# Substitutions in a minibinder against YhbY

The target is the ribosome assembly RNA-binding protein YhbY from a Clostridiales bacterium.

Target sequence: MLTAQNRAVLKGIATNLKDLVFVGKEGVTDNVITQVNDNLFAHELIKIKVQRSVNDEIKQIANTLAEKCDAEVVSIIGSKILLYKYTSKPKFNHLI

Starting binder: QHHRELINQITDEFVTHADEDGLEPREAVDALILYLRHFFRQRGVELTDEELEQIKQEQYARVERLLRRKRRERRRQQRQNNNQ

Modelled complex:
Amino acid sequence: MLTAQNRAVLKGIATNLKDLVFVGKEGVTDNVITQVNDNLFAHELIKIKVQRSVNDEIKQIANTLAEKCDAEVVSIIGSKILLYKYTSKPKFNHLI
Amino acid sequence: QHHRELINQITDEFVTHADEDGLEPREAVDALILYLRHFFRQRGVELTDEELEQIKQEQYARVERLLRRKRRERRRQQRQNNNQ
């Protein structure tokens, strides 16, 4: 569980992050889960863009991704989900 | 290093996140220092622990003032909404 302090740090870092994963009409597919897992391993903190047509489900999408990828939802801002997972990548400069 | 104005600008932007997460000023400054270490590290600058402690001391009053202002504005806005 992220502390409020760590959540604020991650939100600050995320201000300039690019969207690395896109969730379209089909929602959380196996391909999306694979992309999320790969990007969490590489970066710890990632920004996910949700297509406008499914944005009404963005909380459910975020929770599903967090559960399936064993990650934490940092924030949801507009059509974007910020996910965090501590990476086991060697020699990584951890964000928190 | 001539980072003082940049650090003030970063602090002003960061306080929005700290306020959203309900941080007290001390918690917000601690979080700011972690963020600043990351910010400068990504740009090739490794701040020392002494530099970070000095920044922490210098920014505390700014963070406290900004958080109090945001919380006053939120209370004012709440009263306006309730009067409608």
């Amino acid at each position: 569980m992220l502390t409020a302090q760590n959540r604020a740090v991650l939100k600050g870092i995320a201000t300039n992050l690019k969207d690395l994963v896109f969730v379209g009409k089909e929602g959380v597919t196996d391909n999306v889960i694979t992309q999320v897992n790969d990007n969490l391993f590489a970066h710890e903190l990632i920004k996910i863009k949700v297509q406008r047509s499914v944005n009404d489900e963005i909380k459910q999408i975020a929770n599903t991704l967090a559960e399936k990828c064993d990650a934490e939802v940092v924030s949801i801002i507009g059509s974007k989900i910020l996910l965090y997972k501590y990476t086991s990548k060697p020699k990584f400069n951890h964000l928190i | 290093q001539h980072h003082r104005e940049l650090i003030n600008q970063i602090t002003d932007e960061f306080v929005t996140h700290a306020d959203e997460d309900g941080l007290e000023p001390r918690e917000a400054v601690d979080a700011l220092i972690l963020y600043l270490r990351h910010f400068f590290r990504q740009r090739g600058v490794e701040l020392t622990d002494e530099e970070l402690e000095q920044i922490k001391q210098e920014q505390y009053a700014r963070v406290e003032r900004l958080l109090r202002r945001k919380r006053r504005e939120r209370r004012r806005q709440q009263r306006q909404n309730n009067n409608q």

All structures and binding effects described here are computed predictions, not measurements.

## 1. A18K

Briefly: what does A18K in the binder's first helix do to predicted binding?

Result: Impairs it greatly. Binder A18 only grazes target A8, and with lysine the binder has no reliable placement. A long, charged side chain probably lacks room so near the target helix. The starting binder remains the working design.

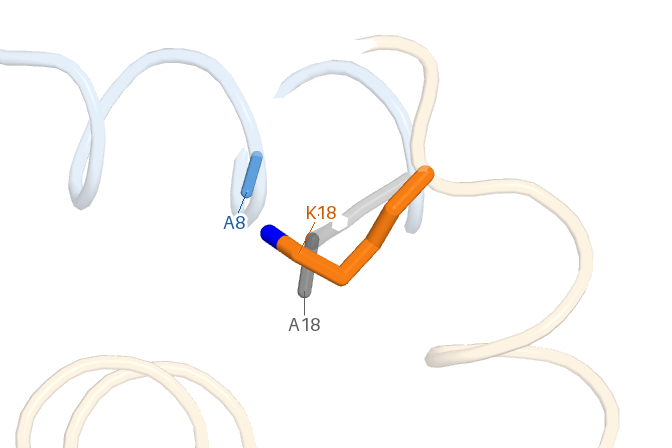
A18K overlaid on the earlier pose, with the old side chain in gray, the new one in orange and target A8 in blue. Throughout, dashed lines are the polar contacts of just the one model drawn; the text follows the consensus of the predictions, so the two can differ.

## 2. A18P

If the binder carried A18P, would its predicted binding get stronger?

Result: No, it would weaken sharply. Alanine's light contact with target A8 again gives way to an uncertain pose. Proline is compact but cannot donate a backbone hydrogen bond, so it may distort the first helix. Alanine stays.

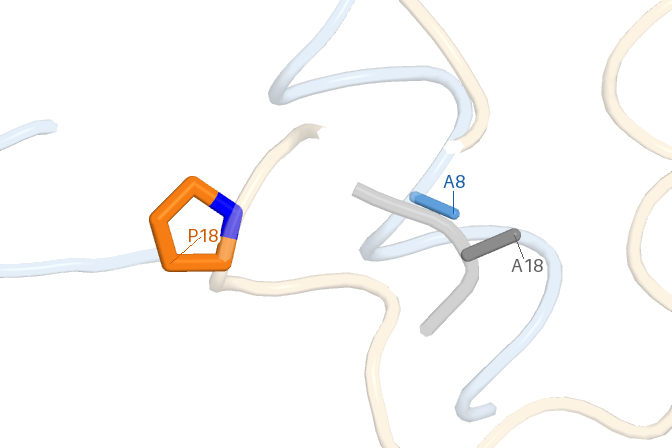
A18P overlaid on the earlier pose, beside target A8.

## 3. E27S

In your opinion, does E27S in the binder's second helix push predicted affinity up or down?

Result: Neither direction, it seems. Binder E27 rests against target Q5 and hydrogen-bonds to it through the backbone. Serine keeps the bond and loses the packing, which suggests that this packing adds little. The working design retains E27.

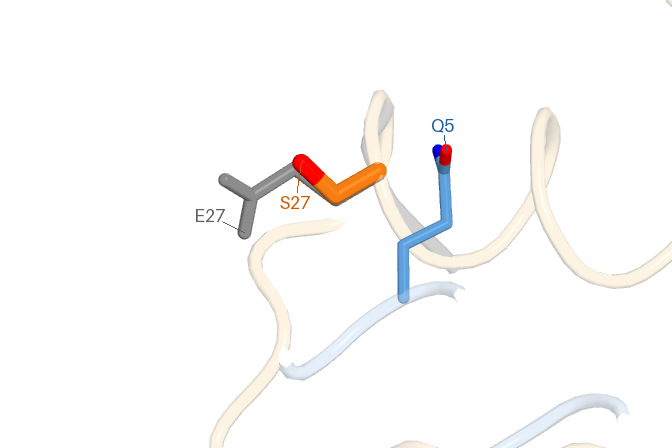
E27S, shown with target Q5.

## 4. L23V

Briefly: how does L23V affect modelled binding?

Result: Impairs it severely. From the loop between the first and second helices, binder L23 lies against target A4 and Q5. Valine leaves the complex poorly defined, perhaps because its shorter side chain, branched next to the backbone, fits this patch badly. Leucine stays.

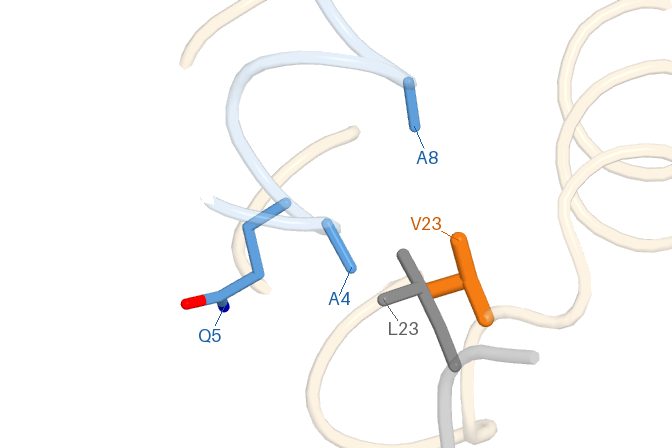
L23V superimposed on the earlier pose, with target A4, Q5 and A8.

## 5. E27D

If the binder carried E27D, would it be expected to bind more tightly?

Result: No, binding would stay about the same. Like serine, aspartate keeps the backbone hydrogen bond to target Q5 without the packing. Neither length nor charge appears to matter much here, and the substitution is not carried forward.

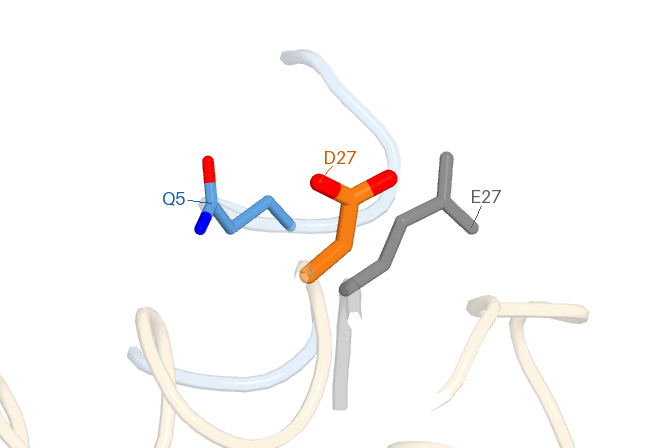
E27D, shown with target Q5.

## 6. E20R

Would you expect E20R in the binder's first helix to push affinity up or down?

Result: Down, by a wide margin. Binder E20 forms a salt bridge with target K11, whereas the arginine design has no dependable pose. Reversing the charge likely replaces attraction with repulsion. The working design keeps E20.

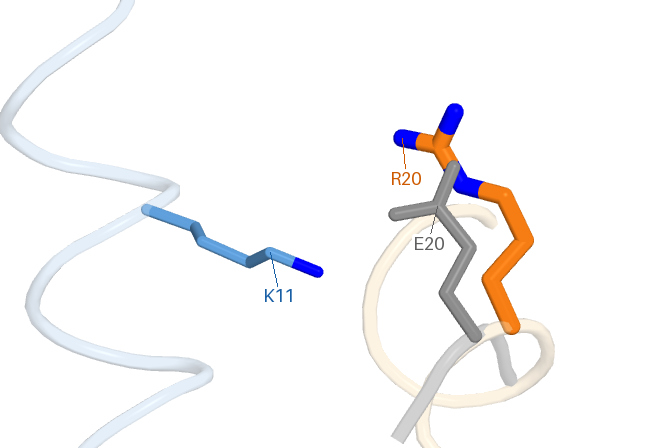
E20R, shown with target K11.

## 7. A31R

In short: what is the predicted effect of A31R on binding?

Result: It impairs binding. Binder A31, in the second helix, sits against target Q5. With arginine the binder cannot be placed with confidence, plausibly because a bulky side chain crowds a spot suited to a methyl group. Alanine is retained.

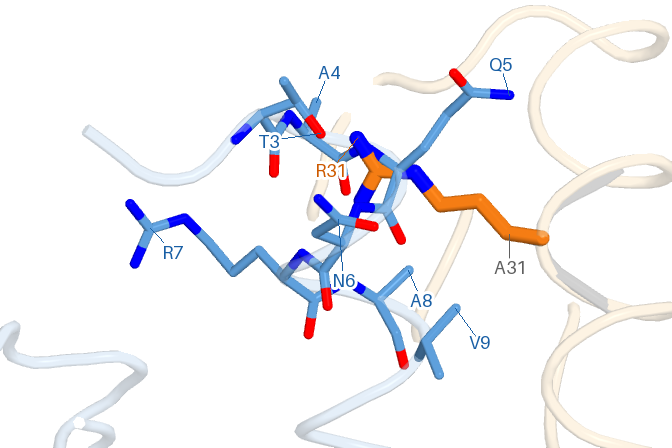
A31R overlaid on the earlier pose, with target residues T3 through V9.

## 8. Y35F

If the binder carried Y35F, would its computed binding get stronger?

Result: No, it would stay about level. Either ring reaches from the second helix to cover target G12 and I13. Glycine leaves an open patch on a helix, and the ring seems to fill it without needing the hydroxyl. Y35 stays.

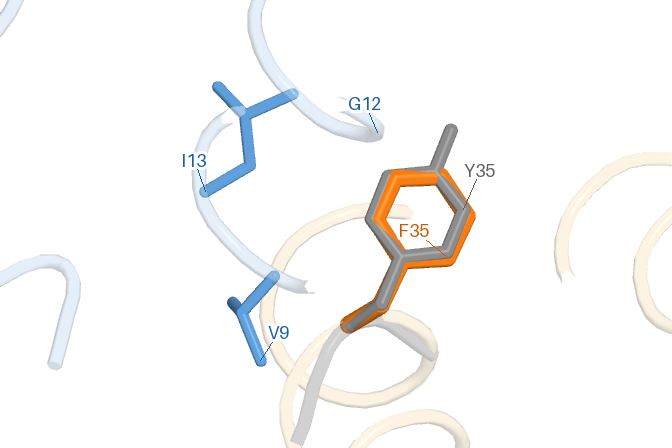
Y35F, shown with target V9, G12 and I13.

## 9. L23I

Which way do you think L23I moves predicted affinity?

Result: Far down. Leucine's fit against target A4 and Q5 gives way to an unreliable pose. Isoleucine matches leucine in size but branches next to the backbone, as valine does, so shape probably matters more than hydrophobicity alone. The working design keeps L23.

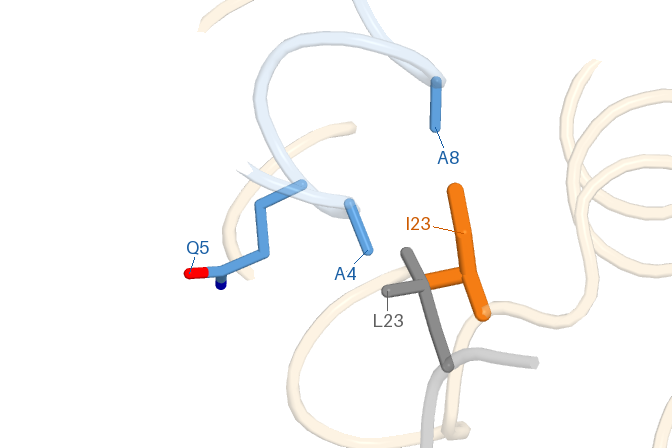
L23I superimposed on the earlier pose, with target A4, Q5 and A8.

## 10. G22D

Briefly: what does G22D in the binder's loop do to predicted binding?

Result: Essentially nothing. Neither glycine nor aspartate makes lasting contact with the target, so the added charge apparently finds no partner. Glycine remains in the working design.

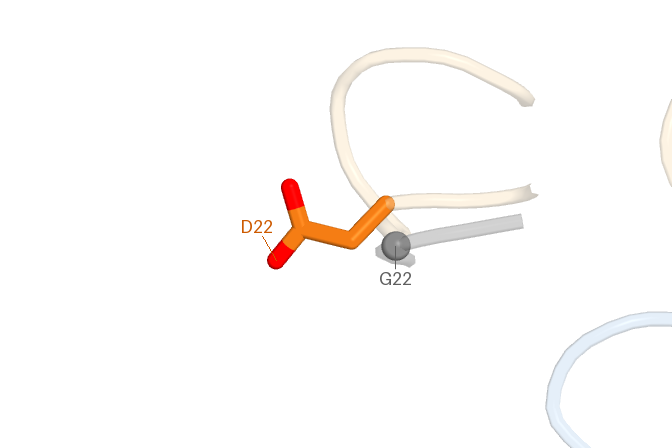
G22D, with no target residue near enough to be drawn.

## 11. L34V

If the binder carried L34V in its second helix, would its predicted binding get stronger?

Result: Yes, much stronger. Leucine and valine both meet target V9, and the backbone hydrogen bond from binder E27 to target Q5 disappears. These contacts do not explain the gain, although a smaller hydrophobic side chain might let the helices settle together better. The L34V binder becomes the working design.

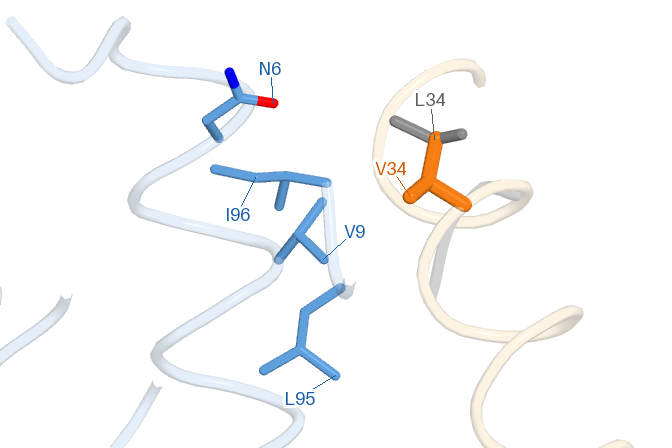
L34V, shown with target N6, V9, L95 and I96.

## 12. H38M

In short: how does adding H38M affect modelled binding?

Result: It impairs it greatly. Binder H38, in the second helix, leans on target I13, while the methionine design has no well-defined placement. A flexible chain may be a poor replacement for a flat ring, even beside a hydrophobic partner. Histidine stays.

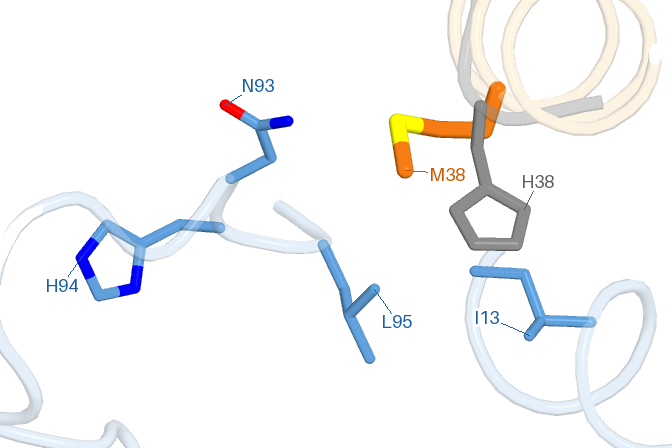
H38M, shown with target I13, N93, H94 and L95.

## 13. E27D

If the binder carried E27D alongside L34V, would predicted binding strengthen?

Result: No, it would be much the same. In this background, glutamate and aspartate both touch target Q5. The position again looks tolerant of a shorter side chain, and the working design keeps E27.

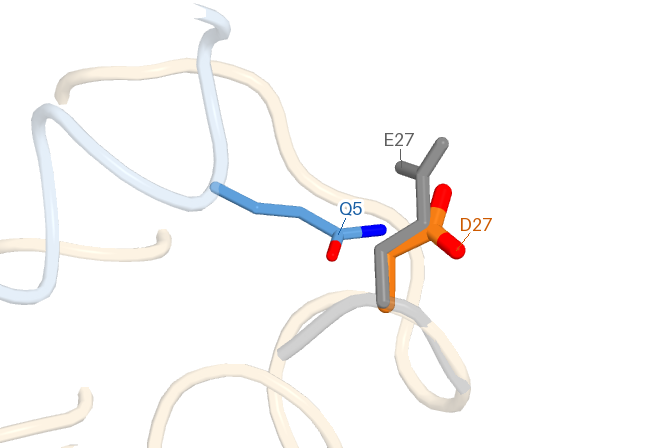
E27D in the L34V binder, shown with target Q5.

## 14. H38Y

In your view, does H38Y push computed affinity up or down?

Result: Neither direction, it seems. Tyrosine preserves histidine's contact with target I13 and also reaches target L95, without evident benefit. Together with the methionine result, this suggests that an aromatic ring is what suits the position. H38 is retained.

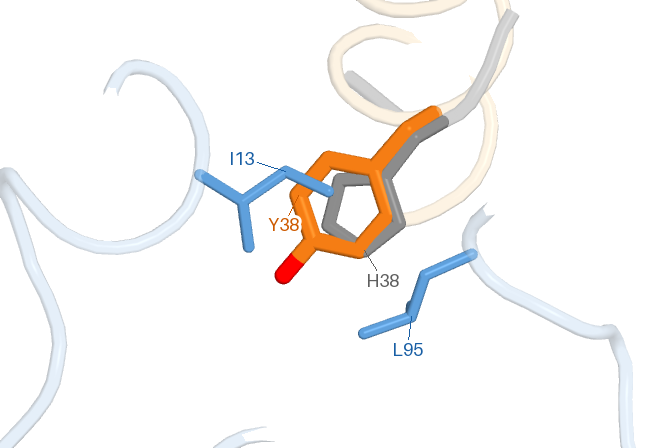
H38Y, shown with target I13 and L95.

## 15. D21E

Briefly: what does D21E in the binder's first helix do to predicted binding?

Result: Improves it greatly. Binder D21 touches target R7, hydrogen-bonds to the backbone of target A8 and forms a salt bridge with target K11. Glutamate gives up the hydrogen bond but lies along target A4, R7 and A8, forming salt bridges with both R7 and K11. Binder H17 also gains contact with target G12.

The extra methylene probably lets the same negative charge reach both basic side chains. The working design is now D21E/L34V.

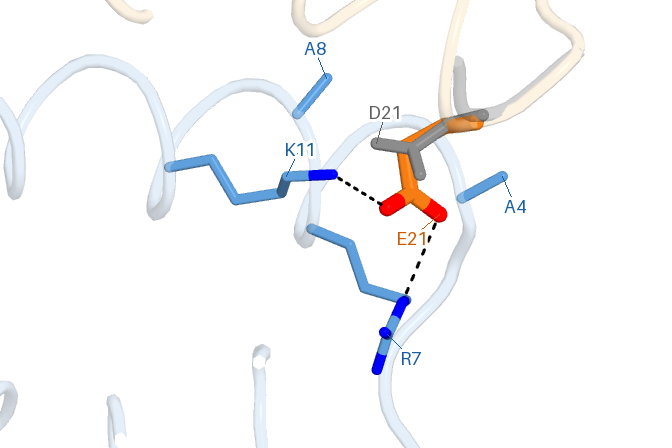
D21E, shown with target A4, R7, A8 and K11.

## 16. E21F

If the binder carried E21F, would its predicted binding get stronger?

Result: No, it would weaken drastically. Binder E21 pairs with target R7 and K11, and with phenylalanine no trustworthy pose emerges. The ring cannot form salt bridges and may also be too bulky for the site. E21 stays.

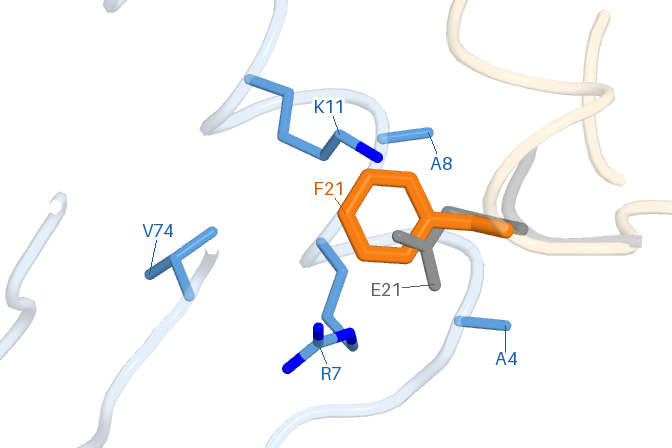
E21F overlaid on the earlier pose, with target A4, R7, A8, K11 and V74.

## What this target wants from a binder

The best design overall is D21E/L34V, which has a confidently modelled interface and is predicted to bind far better than the starting binder.

Final sequence: QHHRELINQITDEFVTHADEEGLEPREAVDALIVYLRHFFRQRGVELTDEELEQIKQEQYARVERLLRRKRRERRRQQRQNNNQ

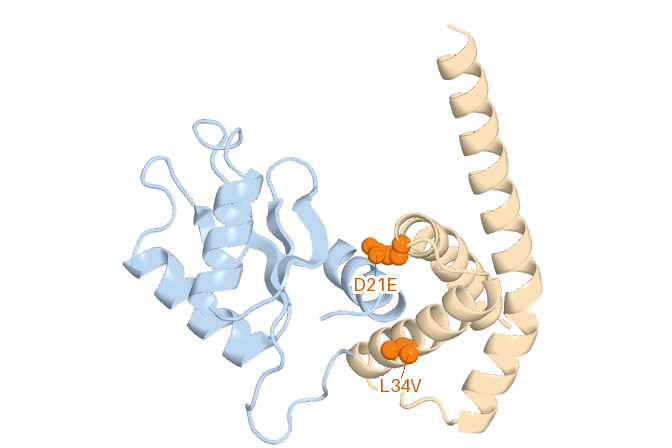
The final complex, with the target in pale blue, the binder in pale orange and the side chains changed by D21E/L34V as orange spheres.

The predictions favor acidic side chains facing the target's basic patch: binder E20 for target K11, and binder E21, with more reach than aspartate, for target R7 and K11.

Along the same target helix, they favor closely fitted shapes. In the binder, that means leucine at 23 against target A4 and Q5, alanine at 18 and 31, and valine rather than leucine at 34 against target V9. Aromatic rings suit binder positions 35 and 38 near target I13, though only rings are tested at 35. Binder F14 and H17 also cover this helix, and binder R41 touches target N93, but their importance is untested. Binder positions 22 and 27 tolerate the substitutions tried.

The predictions disfavor lysine or proline at binder position 18, arginine at 20 or 31, phenylalanine at 21, valine or isoleucine at 23, and methionine at 38.